# A nanobody against a helical surface of a DUF4391 protein

Exposed charges and amides are comfortable in water, so a binder that covers them has to replace the hydrogen bonds they lose. That is the problem posed by this site on a DUF4391 domain-containing protein from Pseudomonas aeruginosa, where helices mix acidic, basic and glutamine side chains with nonpolar ones.

Target sequence: LREDPRLAHLRWVEVGEPPQTSLHALYQGWMDCVQALQAARRTGNYRTTATPEQAAARRQALADCERLEGEISRLRAQGAKEKQMARQVEINLQLKALLAERQQIAQYL

Starting nanobody (VHH): QVQLQESGGGLVQAGGSLTLSCAVSGLIDSINAMGWFRQAPGKEREFVAAIRRIIGITYYTDSVKGRFTISRDNAKNTVFLQMNSLKPEDTAVYYCAAAEEPAAGRYRRPDGYDYWGQGTQVTVSS

Backbone model:
Amino acid sequence: LREDPRLAHLRWVEVGEPPQTSLHALYQGWMDCVQALQAARRTGNYRTTATPEQAAARRQALADCERLEGEISRLRAQGAKEKQMARQVEINLQLKALLAERQQIAQYL
Amino acid sequence: QVQLQESGGGLVQAGGSLTLSCAVSGLIDSINAMGWFRQAPGKEREFVAAIRRIIGITYYTDSVKGRFTISRDNAKNTVFLQMNSLKPEDTAVYYCAAAEEPAAGRYRRPDGYDYWGQGTQVTVSS
């Protein structure tokens, strides 16, 4: 059976008993896989990173997306309750800016 | 503790250019974003530009787009603001700011930043 290249990263994290590979290397492999799955949940594409720099950018992007999603949810709830037109316009402008920012950041997932 | 020091301000004629620098020292690994703000006499401090430390996404207020460029030199822990095509309305004290938390959604607001420099005066004459 041919191995899927997209899953080559996962192969060495599925060891049932520790091999001669260091435990640190197994832990790093698990973290990379979790990170790729978290990104795929948002992008629809499972993608591994080739360099430490790409992995660091993805980590920052995931943290930023999580914060943005929380702020968007909060503002949507606030907007649903807001009765003053001027405040509702301000909330909608903030939402538009946050959604645009999330779209920009998603490029690094 | 993070410390910020601006430099590069001064007097320049309209249409001219100026480069501001902000040197960062202290616990720099904790910084996720850097920004520039400005304050003219009698006005509130307003957002100019921001940059994220790792992914490098930049943001600008509309009035400076195409004229100002924010950039960074991570090896020297320095952030720059290149200001071109300067106008008299760009006259202000310019402040460097830094944020520890992911600044998403807050980078345009002064309350989104944890550390501030002392400011550097930029004066653009007619």

All structures and binding effects described here are computed, and none has been measured. Numbering is sequential along each chain and follows no antibody scheme. Each mutant is made from, and compared with, the best design so far, called the template.

## The CDR2 and CDR3 loops

R52Y + Y107I changes the binder's Arg52 in CDR2 and Tyr107 in CDR3. Their original contacts are unknown, since the starting nanobody cannot be placed reliably on the target. The mutant is a better predicted binder and becomes the template. Tyr52 hydrogen-bonds to target Glu101 and rests against target Ile105, while Ile107 only grazes that glutamate. A ring tipped with a hydroxyl plausibly suits this pairing of hydrocarbon and acid, though either change may contribute.

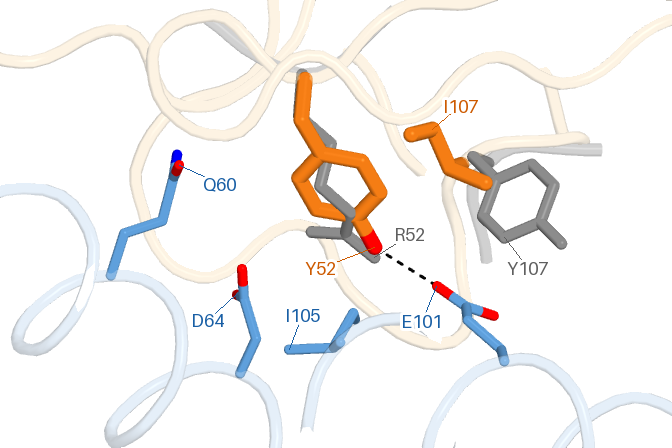
R52Y + Y107I, with old side chains in gray, new ones in orange, and target Gln60, Asp64, Glu101 and Ile105 in blue. In every panel, a dashed line is a polar contact in that particular model; the text follows the consensus of the predictions, so the two can differ.

In I55Y + R109L, the outgoing Ile55 touches target Ala57, Ile105 and Tyr108, and its backbone hydrogen-bonds to target Gln60 and Tyr108. Binder Arg109 has no lasting contact. The result is a predicted gain, and both changes join the template. Tyr55 lies against target Gln60, Ala61, Asp64, Ile105 and Tyr108. It hydrogen-bonds to Asp64 and to the backbone of Gln60 and Ala61, and keeps the backbone bond to Tyr108. Leu109 stays off the target, while binder Arg106 gains a salt bridge to target Glu71, near the like charge of target Arg74. Tyrosine spanning two helical stretches is the likelier explanation, although it is not tested alone.

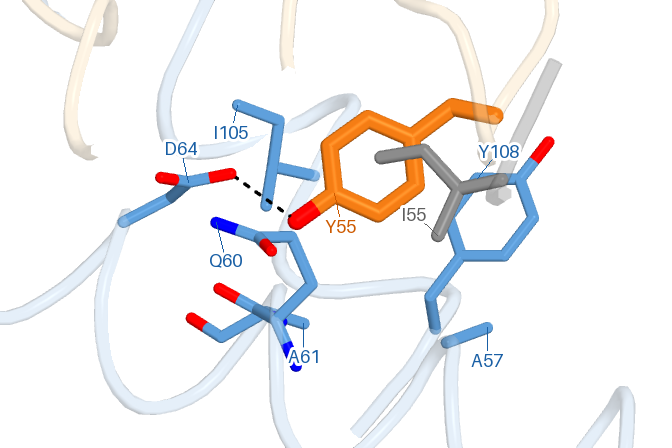
I55Y among target Ala57, Gln60, Ala61, Asp64, Ile105 and Tyr108.

Y55K + G105R replaces that spanning tyrosine along with binder Gly105, whose backbone hydrogen-bonds to target Glu101. The calculation strongly disfavors the mutant and finds no dependable binding geometry. Lysine may be unable to reproduce the ring's packing, and arginine may crowd the space around the glycine.

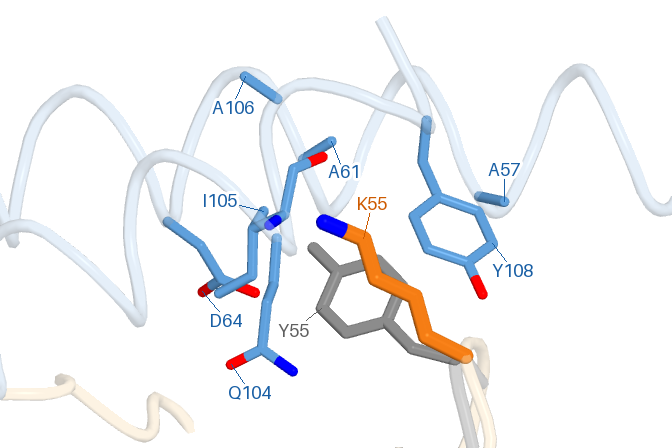
Y55K laid onto the template's pose, with target residues including Ala61, Asp64, Ile105 and Tyr108.

Y55V + A104S alters the same tyrosine and binder Ala104, which sits against target Asp64 and Leu68. This mutant is predicted to bind far more weakly, and its placement is uncertain. Valine is probably too short to span the helices, and serine brings a hydroxyl toward a leucine, but the two effects cannot be separated.

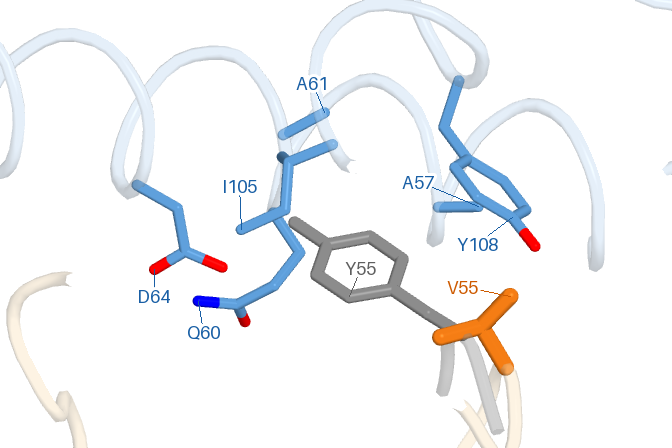
Y55V laid onto the template's pose, beside target Ala57, Gln60, Ala61, Asp64, Ile105 and Tyr108.

## Around target Gln60 and Arg67

E101K reverses the charge of the binder's own Glu101, which touches and hydrogen-bonds to target Gln60. Predicted binding is about the same, so the template stays. Lys101 has no persistent partner, while binder Ile57 picks up target Ile105 and Tyr108. Either the bond to Gln60 is worth little or the added packing offsets its loss.

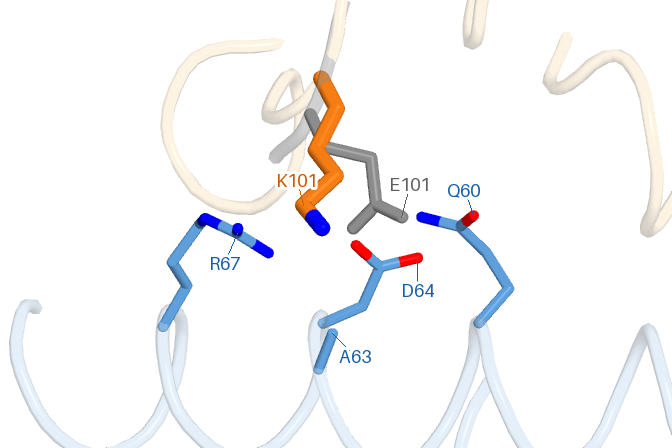
E101K near target Gln60, Ala63, Asp64 and Arg67.

Y55I + P102V returns the helix-spanning position to isoleucine and replaces binder Pro102, which leans on target Arg67. The predicted loss is large, and no credible complex emerges. Isoleucine cannot make tyrosine's side-chain hydrogen bonds, which is one likely cause, but valine could also disturb CDR3.

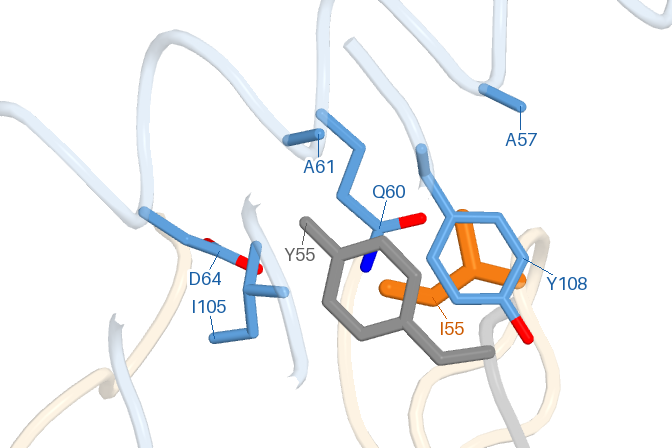
Y55I with target Ala57, Gln60, Ala61, Asp64, Ile105 and Tyr108.

## CDR2 and its neighbors across the helices

Y52H changes only binder Tyr52, which hydrogen-bonds to target Glu101 and lies against both that residue and target Ile105. The mutant is a poorer predicted binder. His52 keeps the hydrogen bond but gives up the packing, and binder Tyr59 loses its bond to target Gln104. This suggests that the larger ring supplies something a polar contact alone cannot.

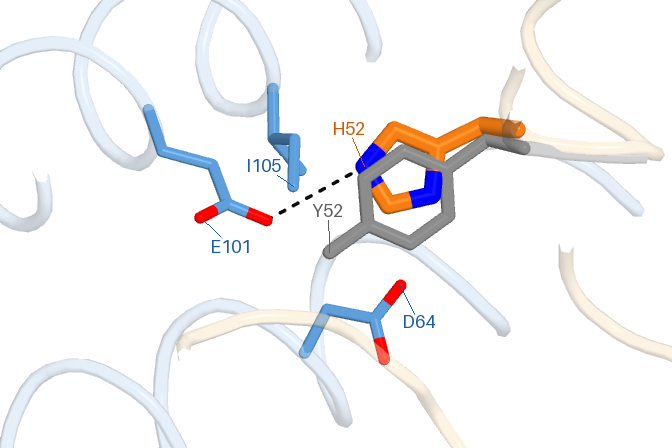
Y52H beside target Asp64, Glu101 and Ile105.

I54R + R108L replaces binder Ile54, in contact with target Ala57 and Gln60, and binder Arg108, which forms a salt bridge with target Glu101. The pair is disfavored by the calculation. The nanobody sits differently, with Arg54 paired to target Asp64 but close to the positive target Arg67, and Leu108 against target Leu93, Lys96 and Ala97. These new contacts apparently fail to repay the original packing and salt bridge.

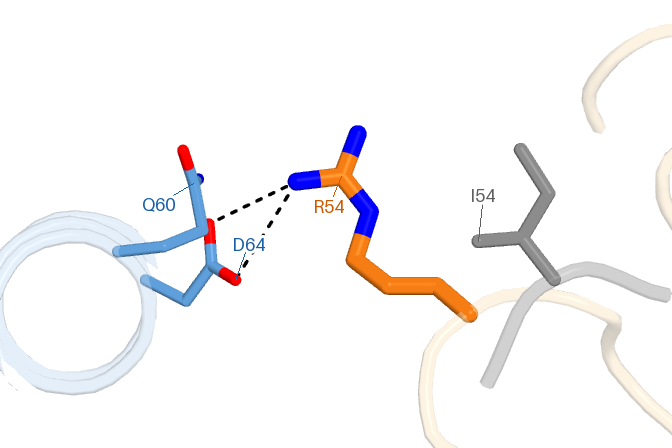
I54R with the old binder laid onto the new pose, near target Gln60 and Asp64.

I57D + G105V changes binder Ile57, which touches target Gln104, and Gly105, the backbone partner of target Glu101. Much weaker binding is predicted, with no trustworthy pose to inspect. Aspartate may be costly to strip of water here, and a branched valine may not fit the CDR3 turn.

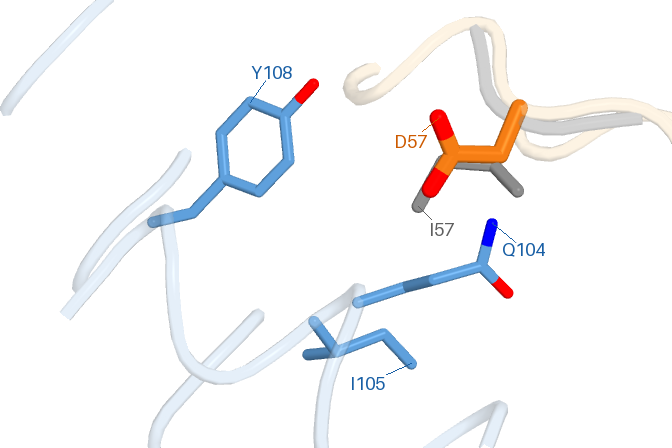
I57D laid onto the template's pose, with target Gln104, Ile105 and Tyr108.

I57S alters the same isoleucine beside target Gln104, this time alone. The outcome is a predicted loss. Ser57 merely brushes target Tyr108, and although binder Tyr59 now leans on target Gln104, binder Tyr55 no longer packs against target Asp64. Nonpolar bulk at position 57 seems to help seat CDR2.

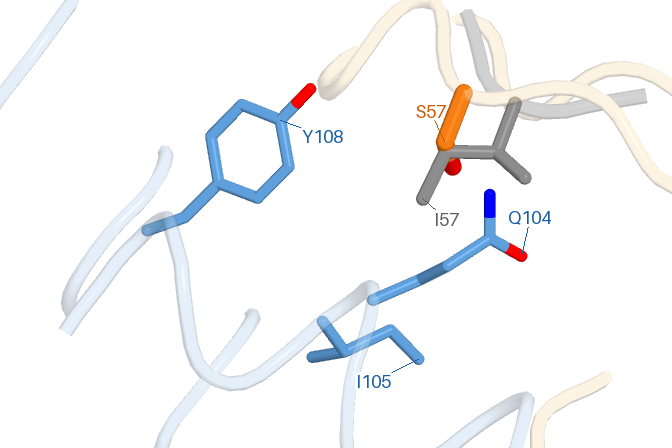
I57S next to target Gln104, Ile105 and Tyr108.

In Y59N + A104I, the original Tyr59 lies on target Glu101 and hydrogen-bonds to target Gln104, while Ala104 meets target Asp64 and Leu68. The mutant is a far poorer predicted binder and cannot be positioned with confidence. Asparagine probably lacks tyrosine's reach, and isoleucine may overfill a space that suits a methyl group. Either could account for the result.

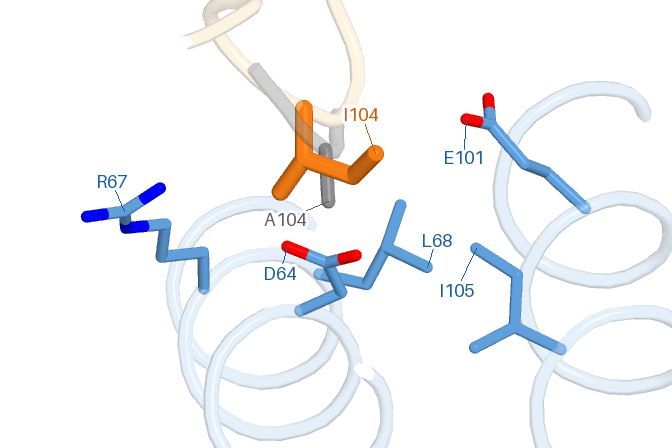
A104I among target Asp64, Arg67, Leu68, Glu101 and Ile105.

Y52G + I107V removes the binder ring that contacts target Glu101 and Ile105, and shortens Ile107, which scarcely reaches that glutamate. A large predicted loss follows. Gly52 makes no sustained contact, Val107 remains marginal, and binder Tyr59 again loses its bond to target Gln104. Given the effect of Y52H alone, the missing ring is the likely main cause.

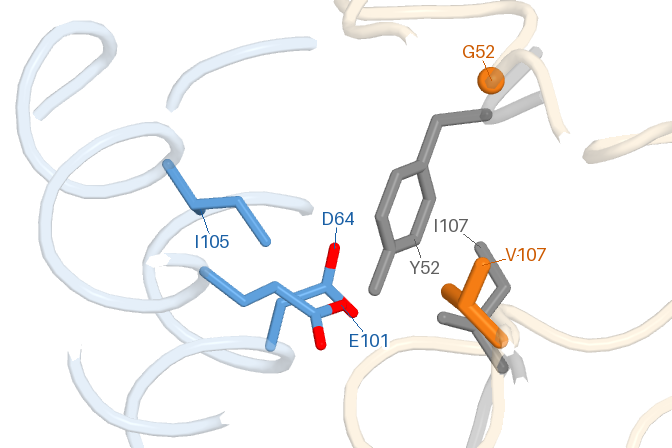
Y52G + I107V with target Asp64, Glu101 and Ile105.

## Along CDR3

G105E + R108K changes two binder residues that hold target Glu101, Gly105 through its backbone and Arg108 through a salt bridge. The calculation strongly disfavors the pair and yields no reliable placement. A new carboxylate could repel the target's glutamate, but arginine and valine at position 105 also appear in disfavored mutants, so limited room or backbone strain is the more general guess. Lysine's different geometry may matter too.

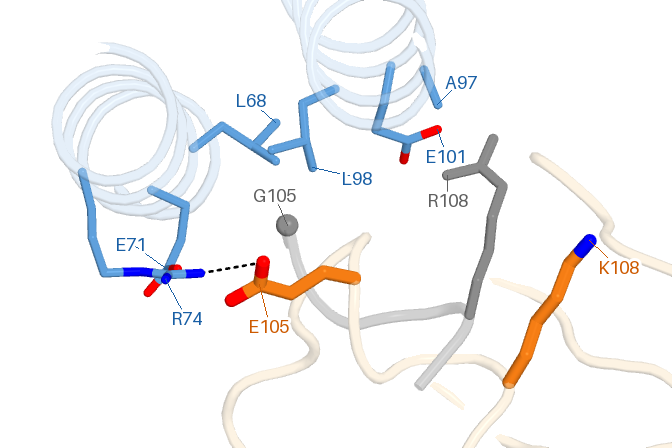
G105E + R108K near target Leu68, Glu71, Arg74, Ala97, Leu98 and Glu101.

A99L enlarges binder Ala99, which has no regular contact with the target. Predicted binding is essentially unchanged, and the template keeps alanine. Leu99 also stays out of the interface, and the small packing shifts elsewhere appear to cancel.

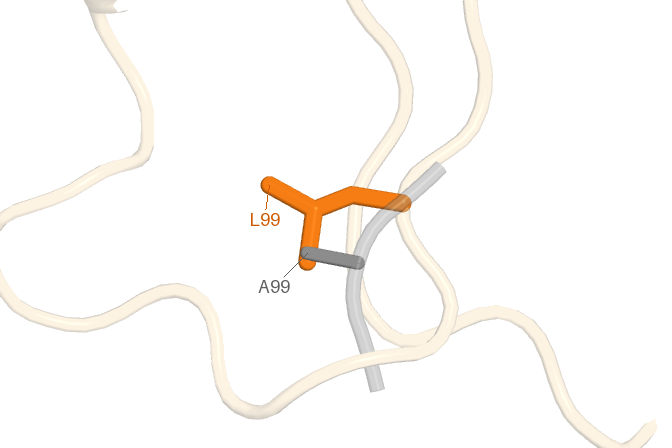
A99L, with no target residue close enough to be drawn.

P102Q replaces the binder proline that rests on target Arg67. The mutant is predicted to bind more tightly and becomes the template. Gln102 itself hardly meets Arg67, but the backbone of binder Glu101 now hydrogen-bonds to that arginine, and binder Ala104 packs against it. Removing proline's constraint may let the neighboring residues settle closer. The earlier valine at this position is paired with Y55I, so it gives no clean test of that idea.

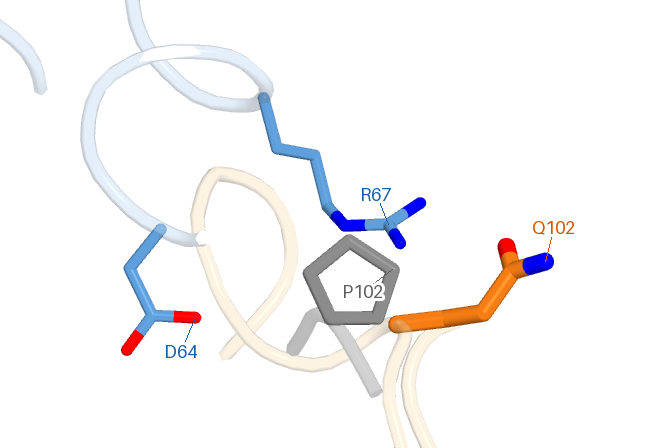
P102Q beside target Asp64 and Arg67.

## The helix from target Ala57 to Glu71

I54Q + Y55I replaces binder Ile54, on target Ala57 and Gln60, and Tyr55, which still links target Gln60, Ala61 and Asp64 to Ile105 and Tyr108. The mutant is a much poorer predicted binder. Gln54 only skims target Ala56, and Ile55 retains just the packing on target Ile105 and Tyr108. Together the changes seem to release this part of CDR2 from one of the two helices.

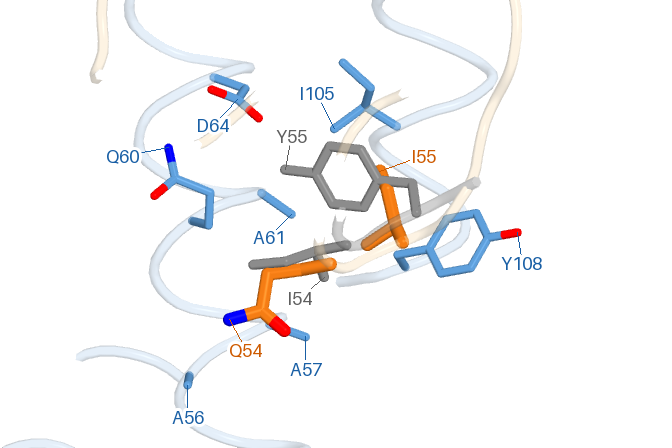
I54Q + Y55I with target Ala56, Ala57, Gln60, Ala61, Asp64, Ile105 and Tyr108.

E101K is now made in the template carrying Gln102, where binder Glu101 bonds to target Arg67 through its backbone. The prediction is about level, and glutamate stays. Lys101 makes the same backbone bond, which fits the apparent indifference to charge at this position in both templates.

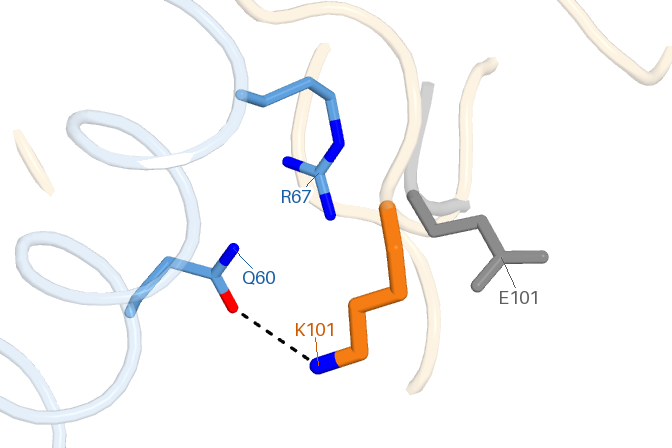
E101K near target Gln60 and Arg67.

A103S + G105I changes binder Ala103, in faint contact with target Glu101, and Gly105, whose backbone bonds to the same residue. Weaker binding is predicted. Ser103 hydrogen-bonds to target Glu71, and the new isoleucine touches target Gln94 and Leu98. However, the backbone bond to target Glu101 is gone, as is the packing of binder Tyr52 on target Ile105 and of binder Tyr59 on target Glu101. Making room for the larger side chains may shift the nanobody at CDR2's expense.

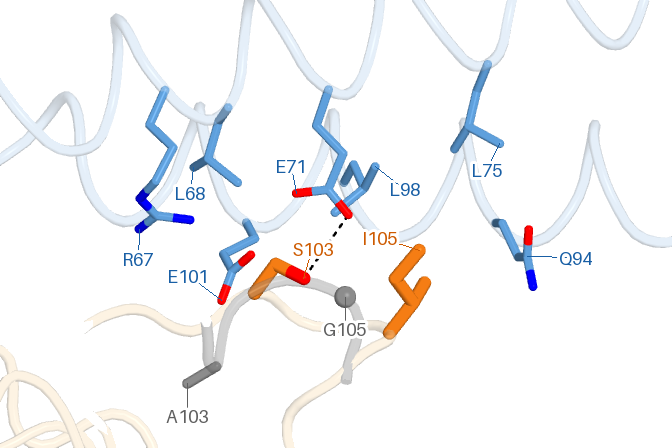
A103S + G105I with the old binder laid onto the new pose, among target residues including Arg67, Glu71, Gln94, Leu98 and Glu101.

## The whole interface

The best design overall carries R52Y + I55Y + P102Q + Y107I + R109L. It is a far better predicted binder than the starting nanobody, and its modelled interface is moderately confident.

Final sequence: QVQLQESGGGLVQAGGSLTLSCAVSGLIDSINAMGWFRQAPGKEREFVAAIYRIYGITYYTDSVKGRFTISRDNAKNTVFLQMNSLKPEDTAVYYCAAAEEQAAGRIRLPDGYDYWGQGTQVTVSS

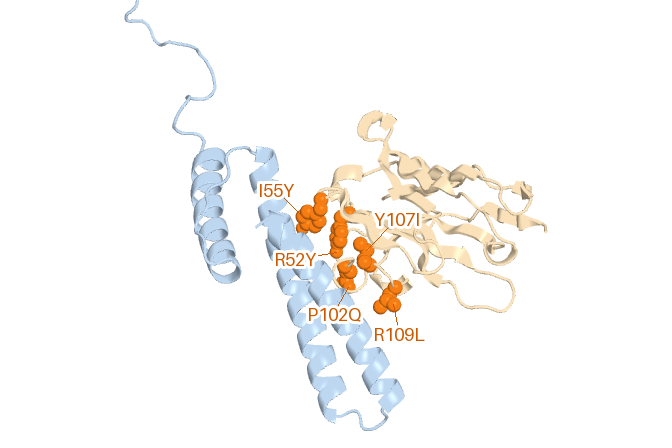
The final complex, with the target in pale blue, the binder in pale orange, and side chains that differ from the start as orange spheres.

The predictions favor CDR2 side chains that both pack and hydrogen-bond. Binder Tyr52 does this at target Glu101 and Ile105, and histidine is a poorer substitute. Binder Tyr55 bridges from target Gln60, Ala61 and Asp64 to Ile105 and Tyr108. Every mutant that replaces it shows a large predicted loss, although each carries a second change. Around these rings, the calculation prefers nonpolar bulk at binder Ile57 and, on evidence from paired changes only, Ile54 and Tyr59.

In CDR3, the favored pattern is a small Ala104 against target Asp64, Arg67 and Leu68, with Gly105 and Arg108 holding target Glu101, though none of these three is tested alone. Glutamine is preferred to proline at binder position 102, apparently for the contacts its neighbors gain, while positions 99 and 101 tolerate the changes tried.

The predictions argue against shrinking the interface tyrosines, making the CDR2 isoleucines polar or charged, and adding a side chain at binder position 105. They also warn against trading established contacts for new ones, since a mutant can gain a salt bridge or a nonpolar patch here and still be predicted to bind more weakly.